# Side-chain recognition between a minibinder and the UPF0201 protein AArcMg_3524

Target, UPF0201 protein AArcMg_3524: MTGVYRVDVEITAPVFDTEVTSRVADAITSIFPNADLEESFGEIRGEAHSLEHFSELLHRQEILDTARGEFFSNREGDVFSFALKKQAAFEGRVNFSVGEPDELGEIAVRVRVDEPTLEAYVDQVAPPTEDGRPVEG

Starting minibinder, 81 residues: MSPKEIMKIMYEYLEKILKEAEEKGIKLKKLLKEIRKLNEKYSILDLYSMLKTEEEKRELREEYRKFRKVIRKLNKIAAKQ

This is the structural model for those sequences.
């Protein structure tokens, strides 16, 4: 029902000496189930081309306005970025990490929007709200 | 047994192993492999997910810091062998 989007999603998360790699991967796939994951020394990298499940979680958790704030505050041109708390992600919840990094580490997400525009894609992922309800475009 | 108590038992076990390895010159790399298998059962993310209150999570976090210190020490010693 949505238009065609050309986006590249890059995901990175550290795997600390005290962590189990498969559990960090589970945290990532709980939020980004379509991500292709690659393990390297001390981290996991993921690539995806949509944020469909992530958007569904934003709707369910009713944090669309919070998400829009994070996306636009970390915008550089046609790229927006944000960080998620790893613990919440492991439990299947979105919780944006702001301020000082959590001691369990974060999932860093970088989204480059080639088409249509960053603003249009952000509106698709996290539509603006009125009276607590999403405004359809 | 609470996640806090599990974490404490794990780090105390590792400290005991570290002391024995230092005293007897035992190679840690093979032993650390077995410890990693055990750690997969009681990972910090799994233990955290069992908790409901912020107080419980804070208590686990304090024990986890102790566990991190022991693991860093073990890894440093193993790298010298």
């Amino acid at each position: 029902m949505t238009g065609v989007y050309r986006v590249d999603v890059e995901i990175t998360a550290p795997v600390f000496d005290t962590e189990v790699t498969s559990r960090v991967a589970d945290a990532i796939t709980s939020i980004f189930p379509n991500a292709d994951l690659e393990e390297s020394f001390g981290e996991i990298r993921g690539e995806a081309h949509s944020l469909e499940h992530f958007s569904e979680l934003l709707h369910r958790q009713e944090i669309l306005d919070t998400a829009r704030g994070e996306f636009f505050s970390n915008r550089e041109g046609d790229v927006f970025s944000f960080a998620l708390k790893k613990q919440a992600a492991f439990e299947g919840r979105v919780n944006f990490s702001v301020g000082e990094p959590d001691e369990l580490g974060e999932i860093a997400v970088r989204v480059r929007v080639d088409e249509p525009t960053l603003e249009a894609y952000v509106d698709q992922v996290a539509p603006p709200t009125e009276d607590g309800r999403p405004v359809e475009g | 047994m609470s996640p806090k108590e599990i974490m404490k038992i794990m780090y105390e076990y590792l400290e005991k192993i570290l002391k024995e390895a230092e005293e007897k010159g035992i190679k840690l790399k093979k032993l650390l492999k077995e410890i990693r298998k055990l750690n997969e059962k009681y990972s910090i993310l799994d233990l955290y997910s069992m908790l409901k209150t912020e107080e419980e999570k804070r208590e686990l976090r304090e024990e986890y810091r102790k566990f991190r210190k022991v693991i860093r020490k073990l890894n440093k010693i193993a790298a010298k062998q």

The site on the target combines loop residues (Asp17 to Val20, Glu103 and Leu104) with helical ones (Arg23, Val24, Lys86, Gln87, Phe90 and Glu91). The binder meets it with helices 2, 3 and 4 and a connecting loop.

All structures are computed, and each outcome comes from comparing predicted interfaces rather than from measurement. Each design is compared with the template, the best design so far.

## 1. Glu40Phe

Glu40Phe comes out behind in the prediction. In the template, Glu40 on binder helix 2 rests against target Val20. An aromatic ring might seem a good partner for valine, but the mutant cannot be placed reliably on the target, so its contacts offer no explanation.

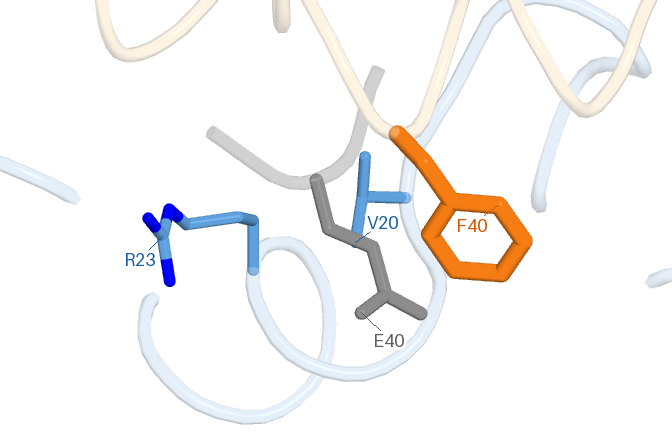
Glu40Phe beside target Val20 and Arg23, with the old side chain gray, the new one orange and target residues blue. Each close-up shows one of several predicted models, with close polar atoms joined by dashes; the text goes by what most predictions agree on, which may be fewer bonds.

## 2. Glu40Pro

Glu40Pro is predicted to be severely damaging. Again the binding geometry is uncertain. Proline lacks the amide hydrogen a helix needs, so it may distort helix 2 as well as remove the glutamate that meets target Val20. Glu40 stays.

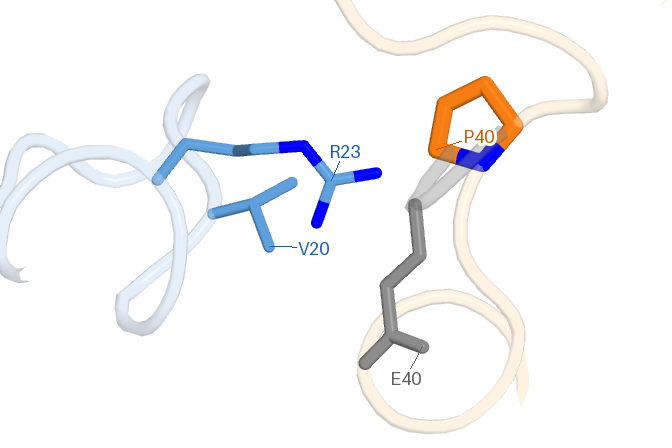
Glu40Pro laid onto the template's pose, with target Val20 and Arg23.

## 3. Arg36His

The prediction finds Arg36His harmless. Neither side chain at this helix 2 position holds a lasting contact with the target, and the template is unchanged.

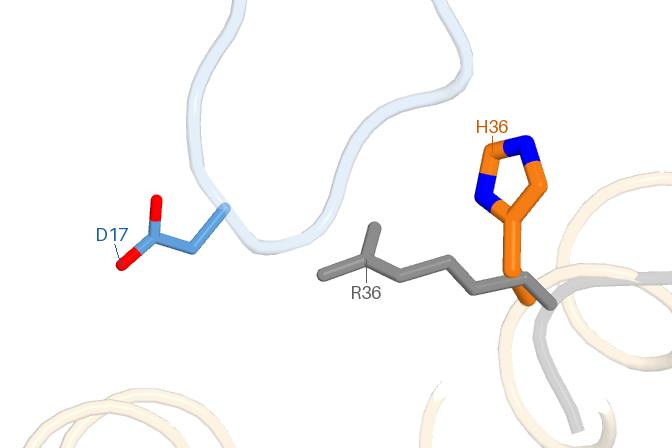
Arg36His, with target Asp17.

## 4. Arg61Leu

Arg61Leu is expected to enhance affinity. The arginine, on binder helix 4, only grazes target Gln87 and Glu103, whereas leucine settles against target Leu104. A compact hydrophobic pairing probably contributes more than a flexible, charged side chain with no firm partner. This design becomes the template.

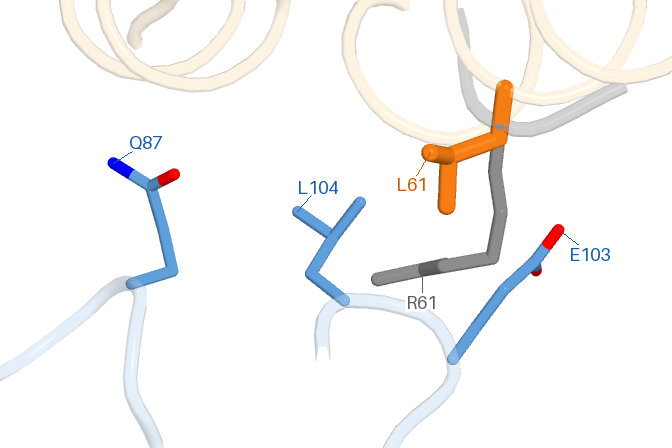
Arg61Leu, with target Gln87, Glu103 and Leu104.

## 5. Phe67Tyr

Phe67Tyr comes out ahead in the prediction and is kept. Both rings reach from helix 4 to target Thr18, and the added hydroxyl shows no hydrogen bond to the target. Elsewhere, the backbone of binder Leu45 gains a hydrogen bond to target Gln87, while binder Asn39 loses its bond to the Thr18 backbone. The binder may sit a little differently, but the cause of the gain is unclear.

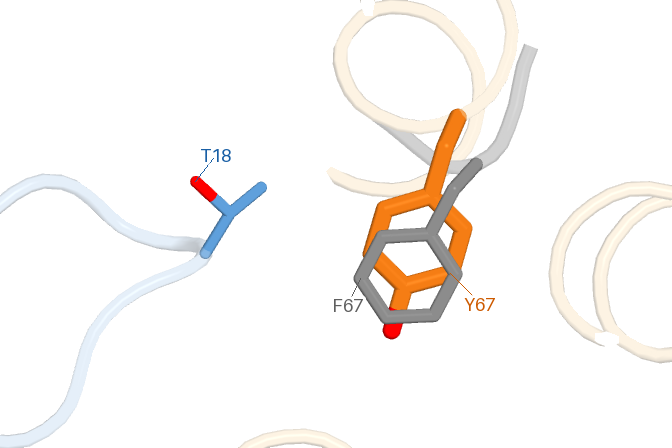
Phe67Tyr, with target Thr18.

## 6. Ser43Glu

Ser43Glu leaves predicted affinity about the same. The serine, in a binder loop, just brushes target Arg23, while glutamate lies against target Val20 and Arg23 and hydrogen-bonds to the Val20 backbone. Other shifts, including loss of the bond between binder Leu45 and target Gln87, may offset this. The template keeps Ser43.

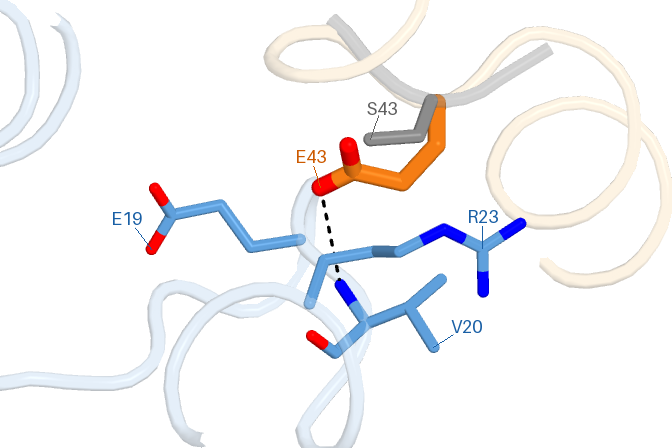
Ser43Glu, with target Glu19, Val20 and Arg23.

## 7. Asp46Val

Asp46Val is predicted to be tolerated, without benefit, and is not adopted. On helix 3, valine preserves the aspartate's packing against target Arg23 and Phe90 but gives up the salt bridge to Arg23. Either that ion pair adds little, or new contact between binder Ile44 and target Leu104 compensates.

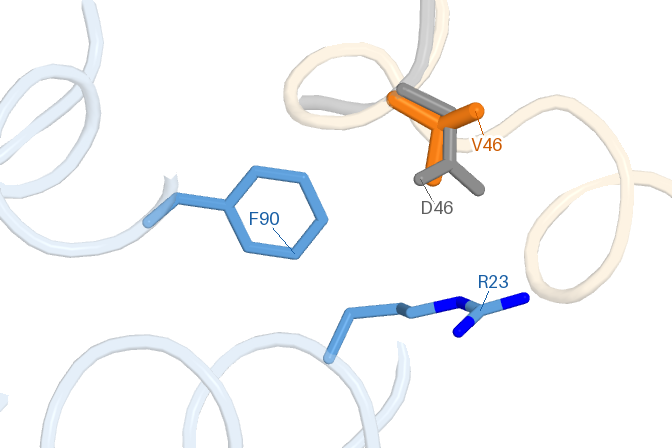
Asp46Val, with target Arg23 and Phe90.

## 8. Asn39Gln

With Asn39Gln, the design is expected to be a stronger binder. Both amides touch target Thr18 from helix 2, but glutamine also hydrogen-bonds to the backbone of target Asp17. Its extra methylene plausibly supplies the reach. Gln39 joins the template.

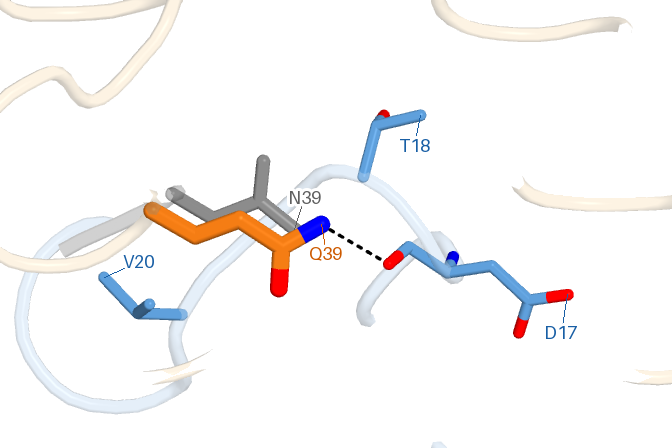
Asn39Gln, with target Asp17, Thr18 and Val20.

## 9. Ile9Ala

Ile9Ala makes no appreciable difference to the prediction. This helix 1 position lies away from the target with either side chain, and the template retains isoleucine.

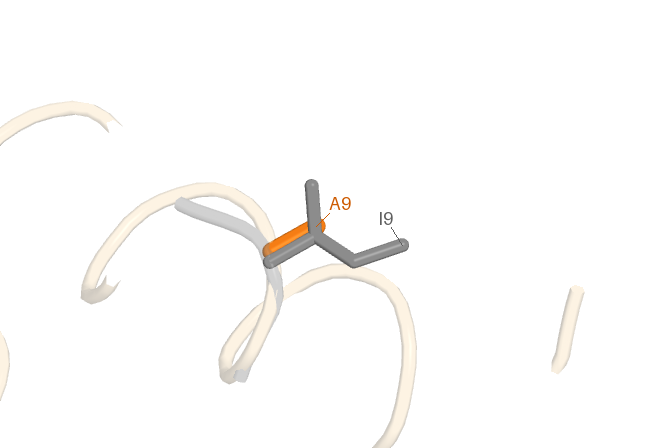
Ile9Ala, with no target residue near enough to draw.

## 10. Leu45Glu

Leu45Glu is expected to reduce affinity sharply. From helix 3, the leucine nestles among target Arg23, Lys86, Gln87 and Phe90, whose aliphatic stems and aromatic ring suit a nonpolar partner. Glutamate still touches Arg23 and Phe90 and hydrogen-bonds to the target's Val20 backbone, but it loses Lys86 and Gln87 and approaches target Glu19. Charge repulsion and lost hydrophobic packing probably outweigh the new bond. Leu45 stays.

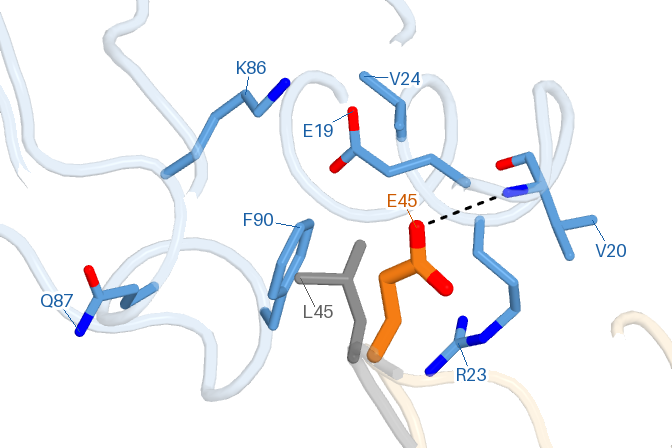
Leu45Glu, with target Glu19, Val20, Arg23, Val24, Lys86, Gln87 and Phe90.

## 11. Leu14Ser + Leu31Pro

Leu14Ser + Leu31Pro is predicted to be advantageous, and both mutations enter the template. The positions, in helices 1 and 2 respectively, make no stable target contact before or after, though binder Ser43 now leans on target Val20. An indirect adjustment of the fold is possible, but the contacts do not explain the gain, and neither mutation can be credited alone.

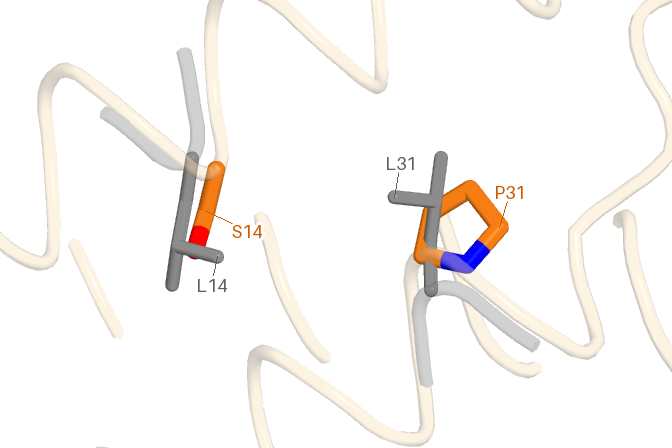
Leu14Ser + Leu31Pro, with no target residue near enough to draw.

## 12. Arg36Glu

Arg36Glu comes out level in the prediction and is set aside. Even with its charge reversed, this position does not engage the target. Binder Ser43 loses its contact with target Val20 at no evident cost, which suggests that contact matters little.

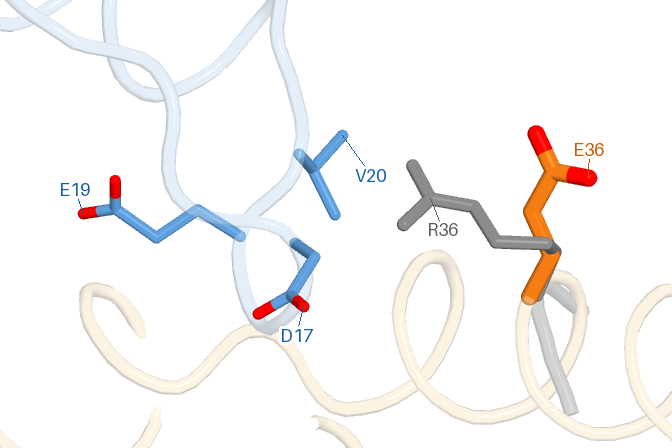
Arg36Glu, with target Asp17, Glu19 and Val20.

## 13. Tyr48His

Tyr48His is predicted to be harmless. Like tyrosine, histidine at this helix 3 position lies against target Gln87 and Leu104, so the smaller ring appears sufficient. The template keeps tyrosine.

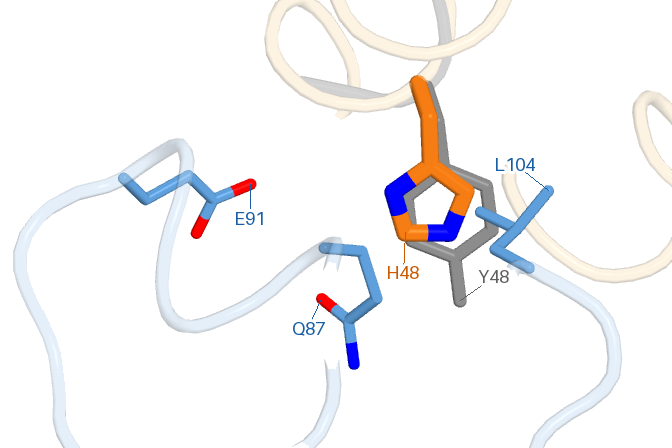
Tyr48His, with target Gln87, Glu91 and Leu104.

## 14. Arg68Ser

Expected affinity is about unchanged by Arg68Ser, which is not carried forward. The helix 4 arginine rests on target Thr18 and forms a salt bridge with target Glu103, while serine scarcely reaches Thr18. Among several shifts elsewhere, a new salt bridge from binder Lys57 to target Glu91 may make up the loss.

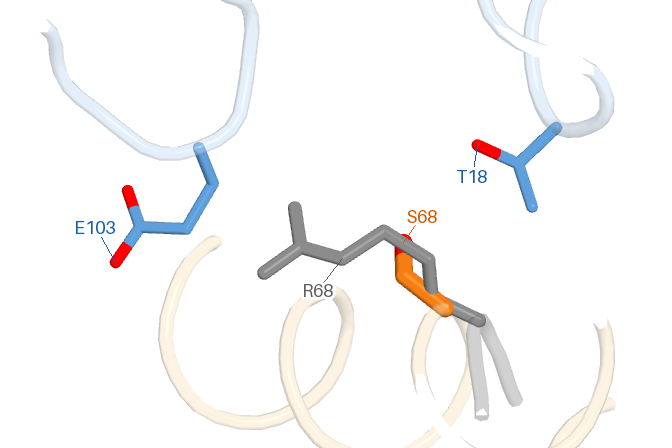
Arg68Ser, with target Thr18 and Glu103.

## 15. Ser43Asp

Ser43Asp is predicted to be neutral, so serine stays. Like glutamate before it, aspartate hydrogen-bonds to the backbone of target Val20 and touches both Val20 and Arg23. The cost of stripping water from a carboxylate may cancel the benefit in both designs.

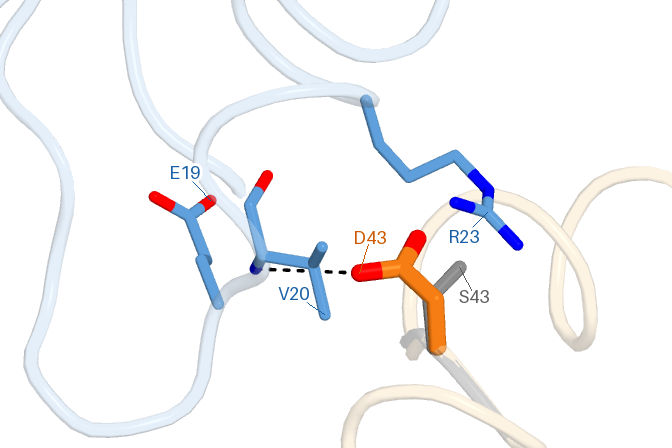
Ser43Asp, with target Glu19, Val20 and Arg23.

## 16. Arg68Asn

Arg68Asn ends up even with the template in the prediction and is not adopted. Asparagine replaces the salt bridge with hydrogen bonds to target Thr18 and Glu103. Meanwhile binder Lys57 pairs with target Glu91, and binder Gln39 loses its bond to target Asp17. These and other exchanges seem to balance.

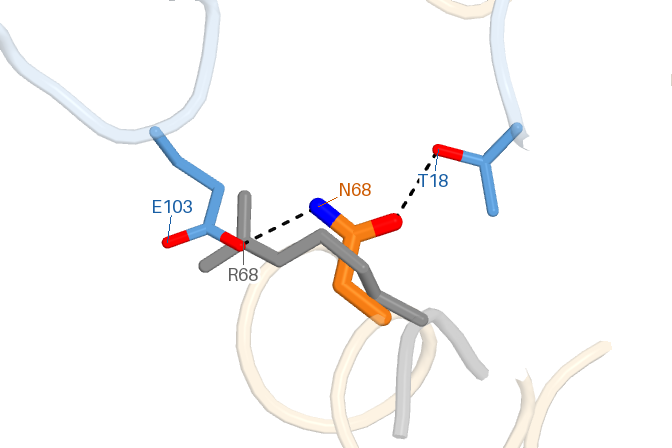
Arg68Asn, with target Thr18 and Glu103.

## The final design and what the target favors

The best design carries Leu14Ser + Leu31Pro + Asn39Gln + Arg61Leu + Phe67Tyr. It comes out far ahead of the start in the prediction, with a confidently modelled interface.

Final sequence: MSPKEIMKIMYEYSEKILKEAEEKGIKLKKPLKEIRKLQEKYSILDLYSMLKTEEEKRELLEEYRKYRKVIRKLNKIAAKQ

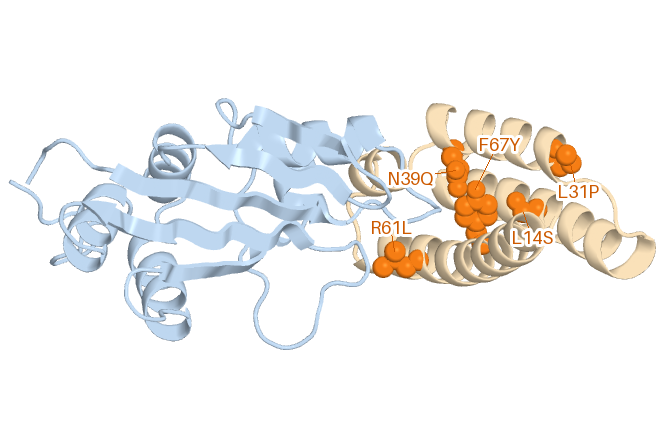
The final complex, with the target pale blue, the binder pale orange and side chains that differ from the start as orange spheres.

The predictions favor nonpolar side chains at binder positions 45 and 61: Leu45 against target Arg23, Gln87 and Phe90, and Leu61 against target Leu104. Along target Asp17 to Val20, they favor a glutamine at binder position 39 that reaches the loop backbone, glutamate at 40 and tyrosine at 67. Binder Tyr64, Arg65, Ile71 and Asn75 also line the interface, though no mutation tests them. Binder Ser14 and Pro31 are favored as a pair, for unclear reasons.

Binder positions 9, 36, 43, 46, 48 and 68 accept the substitutions tried, and extra hydrogen bonds at 43 or 68 bring no predicted advantage. The changes to avoid, according to the predictions, are a negative charge at 45, near target Glu19, and phenylalanine or especially proline at 40.